# Two Helices on a Replication Protein: A Case Study in Recognition

The target is the replication factor A related protein from Methanobacteriaceae.

Target sequence: MKPEHRMDTISKLEEGAETPVTGRVMKISSPRTFTTRKGREGKLANVIIADDTGELRAVFWTENIKLLKKFREGDVIRIKDVNIRGGFGGRKEAHLMPRSTVEVLDPLEHHHHHH

Starting binder sequence: MTEEEYLLYFSDLFEEMFELSDEIKAKPPSKKTDRVLSKFAYLGYQYYNQILAVEDVKKGRITKEERKELQKAMKKHEVSAKKVIKEMKEVLAE

Computed backbone of the complex, before any changes:
């Protein structure tokens, strides 16, 4: 029996869990900035990851934005210490925590311009 | 209450959370500080989504059922924000 098969699939993630998640990076949205009425800035970026059971939206908050430079679309990544939450419309999301890390498990070869 | 009025009230709660977050970030990192800052970040993401959704309401780009679901979510996030503010204050009091 292989426990990691049972524990790692996107479809099996439960709301409230603090858990690693693994998937192939399907899309990296550009970071967006919003400003509060008192001039405070927040930053966020959405990253869609997928495995053979589904897709998951990983939400990178201000302190996590620096992690976006560690990977590219097509990479398989493992994000440590995410909190699984319900999203708008009932979809599950993986929200990174301040100490969350990203490990690239299966890098797609860097995108080269072959001319 | 209109969606715009909900957003204004939530923005006030979020401003308070933002100020508390600065104090919490000045503390040594711990499991408790990480968890409450994660909840703050989640609500910041929901605040951003609410800004976008209110624009959809203003432009008539939302169905009646979507608008009803939006109001339910806004009320839920308001309750969550009050709980997070209480939790942030408890962390700061330790």
């Amino acid at each position: 029996m292989k426990p990691e098969h049972r524990m790692d699939t996107i479809s099996k993630l439960e709301e409230g869990a603090e858990t690693p998640v693994t998937g192939r990076v399907m899309k990296i949205s550009s970071p967006r900035t919003f400003t509060t009425r008192k001039g405070r800035e927040g930053k966020l970026a959405n990253v869609i990851i997928a495995d053979d059971t589904g897709e998951l939206r990983a939400v990178f908050w201000t302190e996590n934005i620096k992690l976006l430079k560690k990977f590219r679309e097509g990479d398989v990544i493992r994000i440590k210490d995410v909190n699984i939450r319900g999203g708008f419309g009932g979809r599950k999301e993986a929200h990174l925590m301040p100490r969350s890390t990203v490990e690239v498990l299966d890098p797609l070869e860097h995108h080269h311009h072959h001319h | 209450m209109t969606e715009e009025e909900y957003l204004l009230y939530f923005s006030d709660l979020f401003e308070e959370m933002f100020e508390l977050s600065d104090e919490i970030k000045a503390k040594p990192p711990s499991k408790k500080t990480d968890r409450v800052l994660s909840k703050f970040a989640y609500l910041g993401y929901q605040y951003y989504n609410q800004i976008l959704a209110v624009e959809d309401v203003k432009k008539g780009r939302i169905t009646k059922e979507e608008r009803k679901e939006l109001q339910k979510a806004m009320k839920k996030h308001e309750v969550s924000a009050k709980k997070v503010i209480k939790e942030m204050k408890e962390v700061l009091a330790e």

Every structure and every outcome described here is computed, not measured.

## D12E and F40Y

D12E on helix 1 and F40Y on helix 2 of the binder: likely a poorer binder than the running best, which at this point is the starting design. The predicted loss is plain but not extreme. In the running best, the binder's D12 forms a salt bridge with the target's R37, while F40 only grazes the target's W61. The mutant has no reliably modelled placement, so its new contacts cannot be read. E12 keeps the negative charge on a longer side chain, and Y40 adds a polar hydroxyl near an aromatic residue; either could be unfavorable. The starting design carries on unchanged.

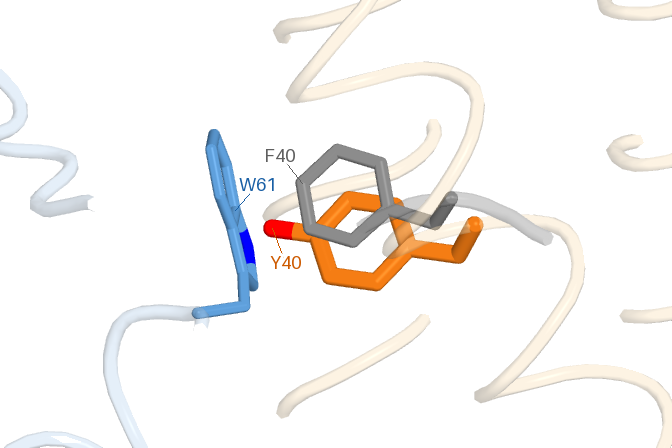
Close-up of F40Y in the binder, with the old side chain in gray, the new one in orange and the target's W61 in blue. These views use one predicted model apiece and draw its polar contacts as dashes; a bond that most other predictions lack is treated as absent in the text.

## G44Y and Y45N

According to the prediction, the G44Y and Y45N variant, with both swaps on helix 2, binds the target far worse than the running best. Before the change, G44 makes only slight contact with the target's F34 and W61. Its neighbor Y45 does much more, packing against L44, N46, V59, E93 and H95 and hydrogen-bonding to R57. The mutant's pose is too uncertain to show what replaces these contacts. A likely reason for the drop is that N45 is smaller and lacks the aromatic ring needed to cover such a broad patch, though the bulk added at position 44 may also contribute. Neither swap is kept.

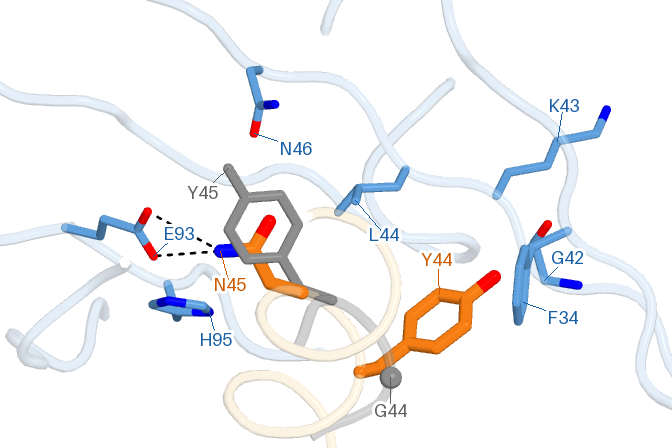
Close-up of G44Y and Y45N in the binder, with the target's F34, L44, N46, E93 and H95 among the residues drawn.

## F14Y and A41K

Here's the takeaway for F14Y on helix 1 with A41K on helix 2: predicted binding deteriorates, and by a large margin. In the running best, F14 packs against the target's F34, T36 and W61, and A41 also rests on W61. Both binder residues therefore face a largely aromatic surface. The model gives no dependable arrangement for the mutant. One plausible inference is that a hydroxyl at 14 and a positive charge at 41 are both awkward in nonpolar surroundings, but the pair does not show which matters more. The starting design remains the running best.

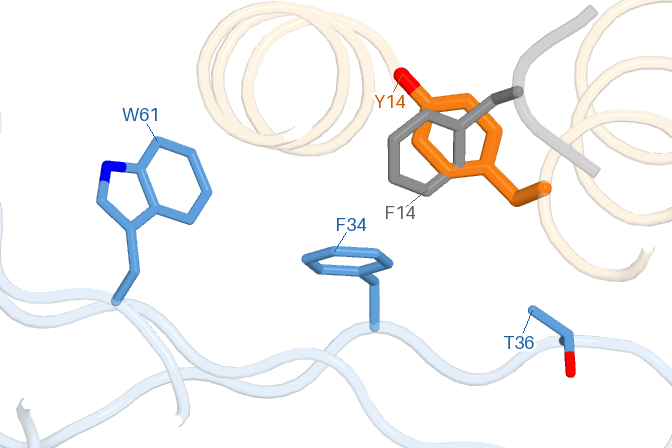
Close-up of F14Y in the binder, facing the target's F34, T36 and W61.

## F14M and Q50N

F14M on helix 1 and Q50N on helix 2 of the binder: likely a far better binder than the running best. M14 still packs against the target's F34 but gives up the contacts F14 had with T36 and W61. Position 50 has no steady target contact before or after. Elsewhere, the binder's F18 now packs on F34, S11 hydrogen-bonds to the backbone of R37, and Y45 exchanges its hydrogen bond to R57 for one to E93. Methionine is nonpolar and flexible, so it may suit F34 while letting its neighbors settle, but the two swaps are not separated. Both are carried forward.

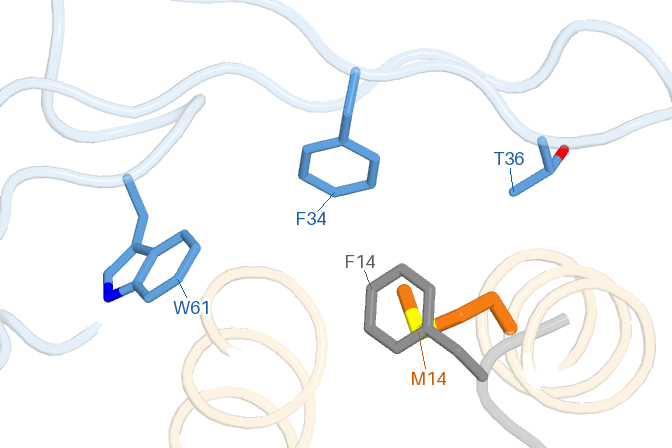
Close-up of F14M in the binder, with the target's F34, T36 and W61.

## R35Q and L37F

According to the prediction, the R35Q and L37F variant, changed twice on helix 2, binds the target worse than the running best, by a plain margin. R35 forms a salt bridge with the target's E18; Q35 has no steady contact there. L37 packs on P98, and F37 does the same. The binder's S38 gains packing on N83, while F18 loses its packing on E41. Glutamine is uncharged and cannot replace the salt bridge, which probably accounts for some of the loss. Both swaps are dropped.

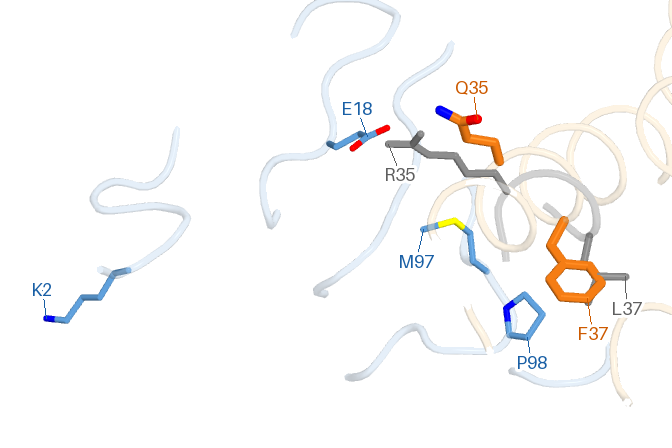
Close-up of R35Q and L37F in the binder, with the target's E18, M97 and P98 among the residues drawn.

## E19I and D34V

Here's the takeaway for E19I on helix 1 with D34V on helix 2: predicted binding deteriorates sharply. In the running best, the binder's E19 pairs with the target's R40, and D34 pairs with R99. Afterwards, I19 makes only slight contact with R40, and V34 still packs on R99 but without a salt bridge. The binder's E15 picks up packing on R40 yet loses its hydrogen bond to the backbone of K38. The likeliest explanation is charge: both swaps remove an acid that faces an arginine. The running best keeps E19 and D34.

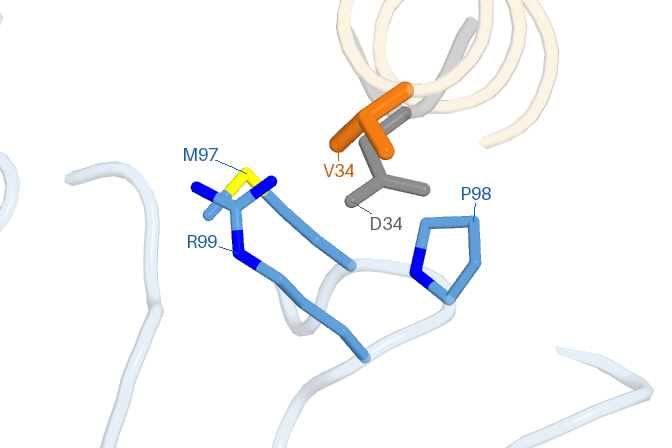
Close-up of D34V in the binder, beside the target's M97, P98 and R99.

## L37F and S38I

L37F and S38I, side by side on helix 2 of the binder: likely a far poorer binder than the running best. F37 still packs on the target's P98, as L37 did. S38 had a hydrogen bond to N83 and packing on M97; I38 packs on both but cannot make the hydrogen bond. Other contacts even increase, with the binder's F18 and F40 packing on W61 and D34 on M97, while F18 loses E41. The lost hydrogen bond may hurt, but it seems a small cause for so large a drop, and the contacts leave much unexplained. L37 and S38 stay.

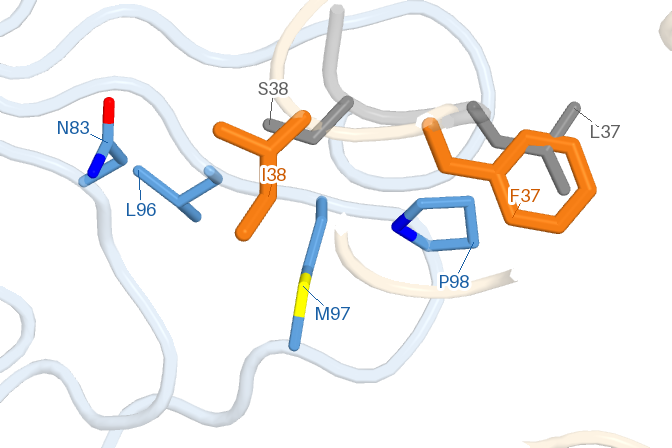
Close-up of L37F and S38I in the binder, with the target's N83, L96, M97 and P98.

## Y45K and Y48F

According to the prediction, the Y45K and Y48F variant, with both swaps on helix 2, binds the target far worse than the running best. Y45 packs on the target's L44, V59, W61, E93 and H95 and hydrogen-bonds to E93. Y48 packs on R32, F34 and L44. The mutant's pose cannot be trusted, so there are no new contacts to compare. K45 could in principle attract E93, but it lacks an aromatic ring to cover the rest of the patch, which is a reasonable explanation. What Y48F contributes cannot be told. Both tyrosines are retained.

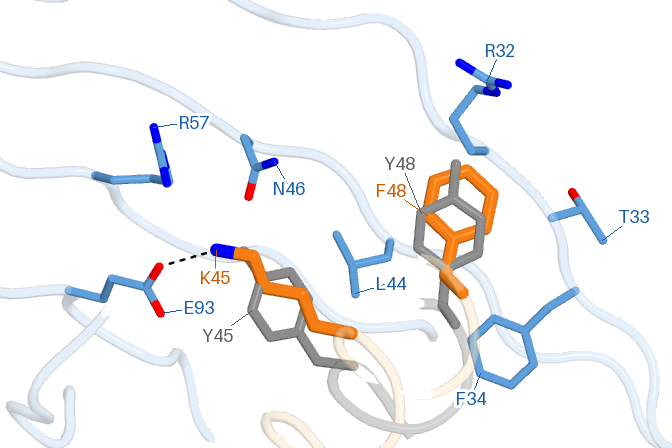
Close-up of Y45K and Y48F in the binder, with the target's R32, F34, L44, R57 and E93 among the residues drawn.

## E15D and I62L

Here's the takeaway for E15D on helix 1 with I62L in a loop: predicted binding improves, and by a large margin. E15 hydrogen-bonds to the target's T36 and to the backbone of R37 and K38, while packing on all three residues. The shorter D15 keeps its hydrogen bonds to T36 and the backbone of K38, and its packing on both, but gives up R37. Position 62 has no steady target contact in either form. The binder's F40 now packs on W61. The compact acid may simply fit better here, though the contact list alone does not explain so large a gain. Both swaps join the running best.

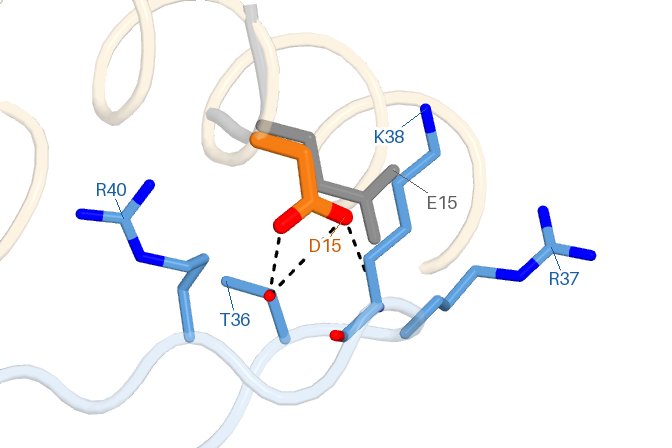
Close-up of E15D in the binder, with the target's T36, R37, K38 and R40.

## S38G and A41G

S38G and A41G on helix 2 of the binder: likely on par with the running best. S38 packs on the target's M97 and A41 packs on W61. After the swaps, G38 makes only passing contact with L96, M97 and P98, and G41 does likewise with W61. The original side chains are already small, so removing them probably sacrifices little contact. With no predicted advantage, the glycines are not adopted.

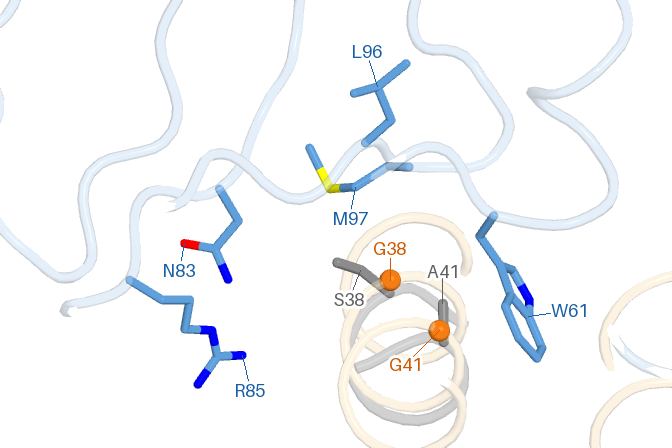
Close-up of S38G and A41G in the binder, with the target's W61, N83, R85, L96 and M97.

## F18P and D34N

According to the prediction, the F18P and D34N variant, changed on helix 1 and helix 2, binds the target far worse than the running best. F18 packs on the target's F34, T36, R40 and E41, while D34 packs on R99 and forms a salt bridge with it. No trustworthy pose emerges for the mutant. Proline tends to disrupt a helix and has no aromatic ring, and asparagine has no charge to offer R99, so either swap could be costly. F18 and D34 remain.

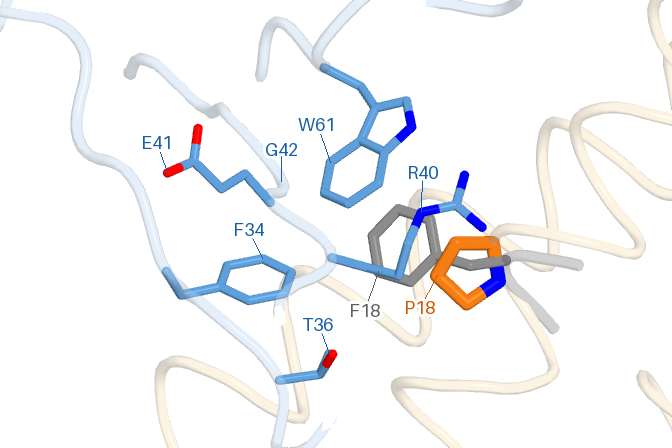
Close-up of F18P in the binder, the variant laid onto the earlier design's pose, with the target's F34, T36, R40, E41 and W61 among the residues drawn.

## D12E and Y45H

Here's the takeaway for D12E on helix 1 with Y45H on helix 2: predicted binding deteriorates, plainly though not drastically. D12's salt bridge with the target's R37 disappears, and E12 finds no steady partner. H45 keeps packing on L44, V59 and H95, but loses both the packing on E93 and the hydrogen bond to it. The binder's S11 also stops packing on R37, and F40 stops packing on W61. Histidine's smaller ring probably covers less of the patch than tyrosine's. The running best keeps D12 and Y45.

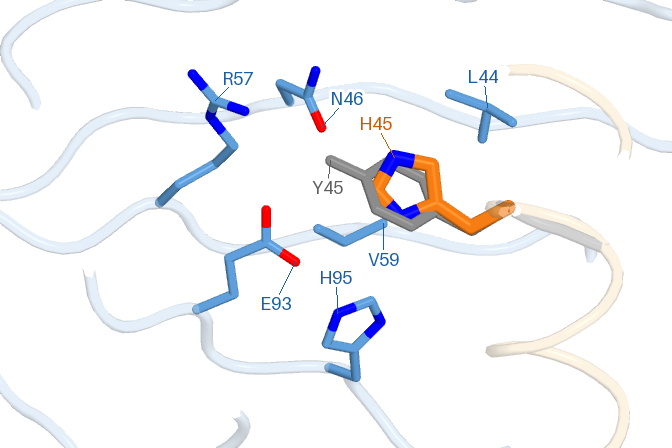
Close-up of Y45H in the binder, with the target's L44, N46, R57, V59, E93 and H95.

## P29M and G44H

P29M in a loop and G44H on helix 2 of the binder: likely a far poorer binder than the running best. P29 packs on the target's R99, whereas M29 has no steady contact. G44 makes slight contact with F34, L44 and W61; H44 packs firmly on F34 and W61. Yet the binder's M14 and F18 both lose F34, and F18 also loses E41, despite new contacts from Y45 to W61 and from Y47 to the backbone of T35. The bulk of H44 may displace better-placed neighbors. P29 and G44 stay.

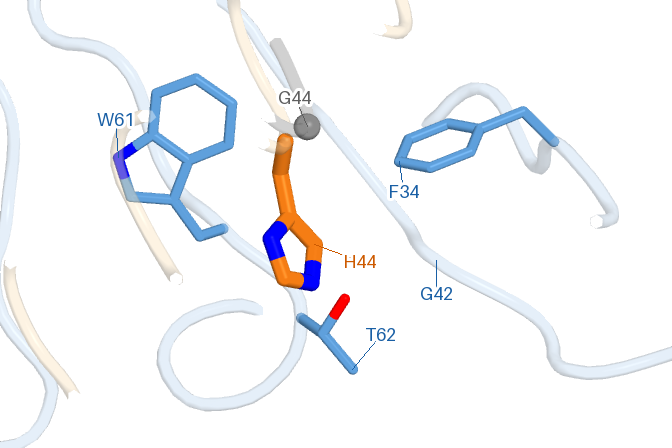
Close-up of G44H in the binder, with the target's F34, G42, W61 and T62.

## S11N and Y45K

According to the prediction, the S11N and Y45K variant, changed on helix 1 and helix 2, binds the target far worse than the running best. N11 keeps S11's hydrogen bond to the backbone of the target's R37 and its packing there, and adds T36. K45 still packs on L44 and V59 and forms a salt bridge with E93, but it loses H95 and sits close to R57, another positive charge. That repulsion, with the loss of the aromatic ring, likely outweighs the new salt bridge. Neither swap is carried forward.

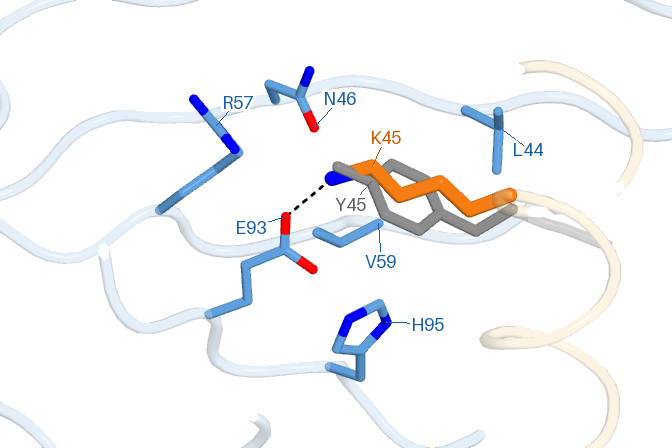
Close-up of Y45K in the binder, with the target's L44, N46, R57, V59, E93 and H95.

## D22N and F40W

Here's the takeaway for D22N on helix 1 with F40W on helix 2: predicted binding deteriorates by a large margin. D22's salt bridge with the target's R40 is gone, and N22 has no steady contact. W40 packs on W61 just as F40 did. The binder's R35 also loses its salt bridge with E18, while Y47 gains a hydrogen bond to the backbone of T35. Losing the charge at 22 is a likely contributor; any cost of the larger ring at 40 is not isolated. D22 and F40 remain.

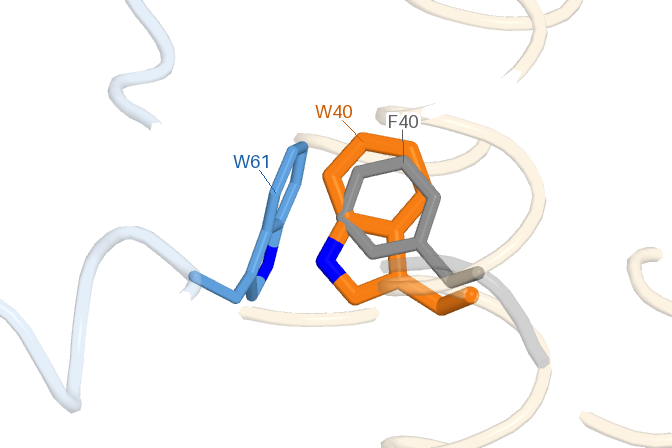
Close-up of F40W in the binder, with the target's W61.

## D15M and Y47F

D15M on helix 1 and Y47F on helix 2 of the binder: likely a far poorer binder than the running best. D15 hydrogen-bonds to the target's T36 and to the backbone of K38, packing on both, while Y47 packs on F34. The mutant's placement is too uncertain for its contacts to be read. Methionine has neither the charge nor the hydrogen-bonding ability of aspartate, a probable reason for the fall, although Y47F may add to it. D15 and Y47 are kept.

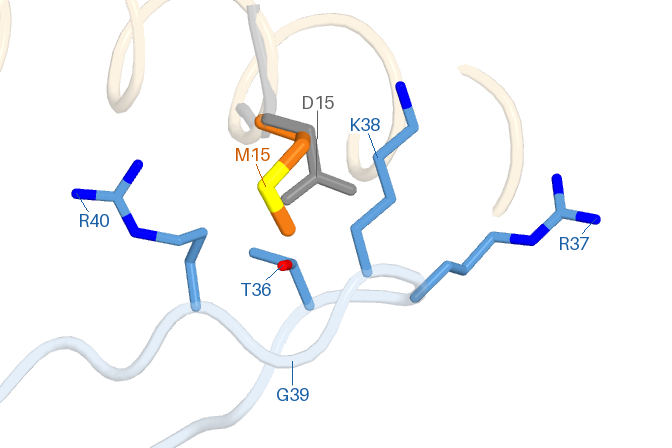
Close-up of D15M in the binder, the variant laid onto the earlier design's pose, with the target's T36, R37, K38, G39 and R40.

## M14A and A41W

According to the prediction, the M14A and A41W variant, changed on helix 1 and helix 2, binds the target worse than the running best, by a plain margin. M14 packs on the target's F34; A14 merely brushes T36. W41 spreads across W61, E63, L96, M97 and P98, where A41 touched only W61, and the binder's D34 gains P98. F40, however, loses W61. Alanine is probably too small to replace methionine against F34, and the extra contacts from W41 do not make up the difference. Neither swap is kept.

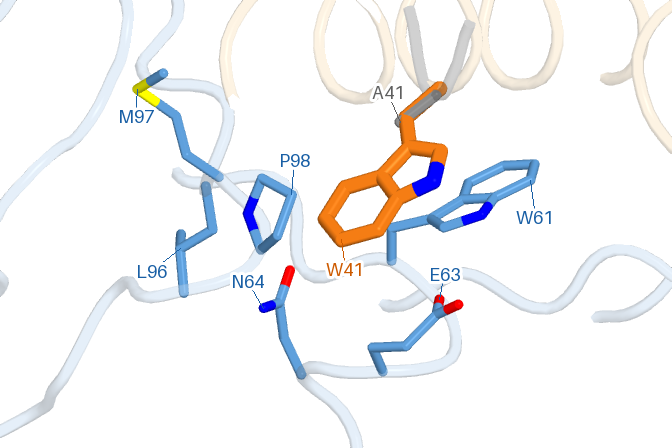
Close-up of A41W in the binder, with the target's W61, E63, L96, M97 and P98 among the residues drawn.

## The final design

The overall best is the starting design with F14M, Q50N, E15D and I62L. It is predicted to bind far better than the start.

Final binder sequence: MTEEEYLLYFSDLMDEMFELSDEIKAKPPSKKTDRVLSKFAYLGYQYYNNILAVEDVKKGRLTKEERKELQKAMKKHEVSAKKVIKEMKEVLAE

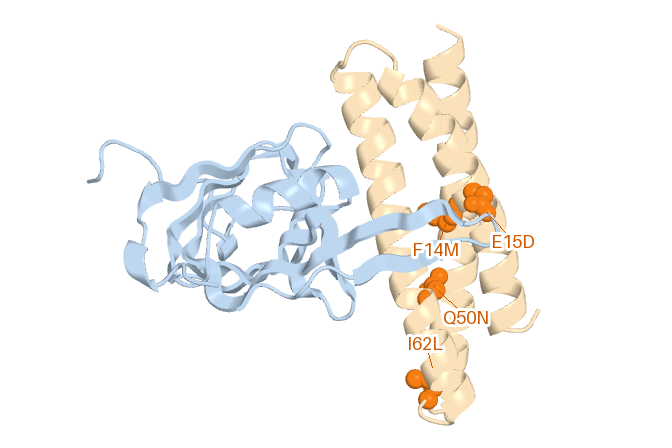
The whole final complex, with the target in pale blue, the binder in pale orange and the side chains that differ from the start as orange spheres.

## What this target wants from a binder

The predictions favor acids on helix 1 facing the target's basic stretch: D12 toward R37, D15 at T36 and K38, and E19 and D22 toward R40. On helix 2, D34 answers R99, and the basic R35 answers E18. Mutants that neutralize E19, D22, D34 or R35 all fare worse, though always alongside a second swap. Length seems to matter too: D15 arrives with a large gain, while D12E appears only in poorer mutants.

Around F34 and W61, the predictions favor nonpolar side chains: methionine at 14, and phenylalanine at 18 and 40. At 14, tyrosine and alanine both appear in poorer mutants. Position 45 calls for tyrosine, whose ring covers L44, V59 and H95 while it also bonds to E93; asparagine, lysine and histidine all accompany losses.

Small residues look safest at 38, 41 and 44. Glycine is tolerated at 38 and 41 together, but isoleucine at 38, lysine or tryptophan at 41, and tyrosine or histidine at 44 all come with poorer predictions. The broader caution is that added contact is no guarantee of better predicted binding. Because every mutant combines two swaps, these remain leanings about single positions, not proofs.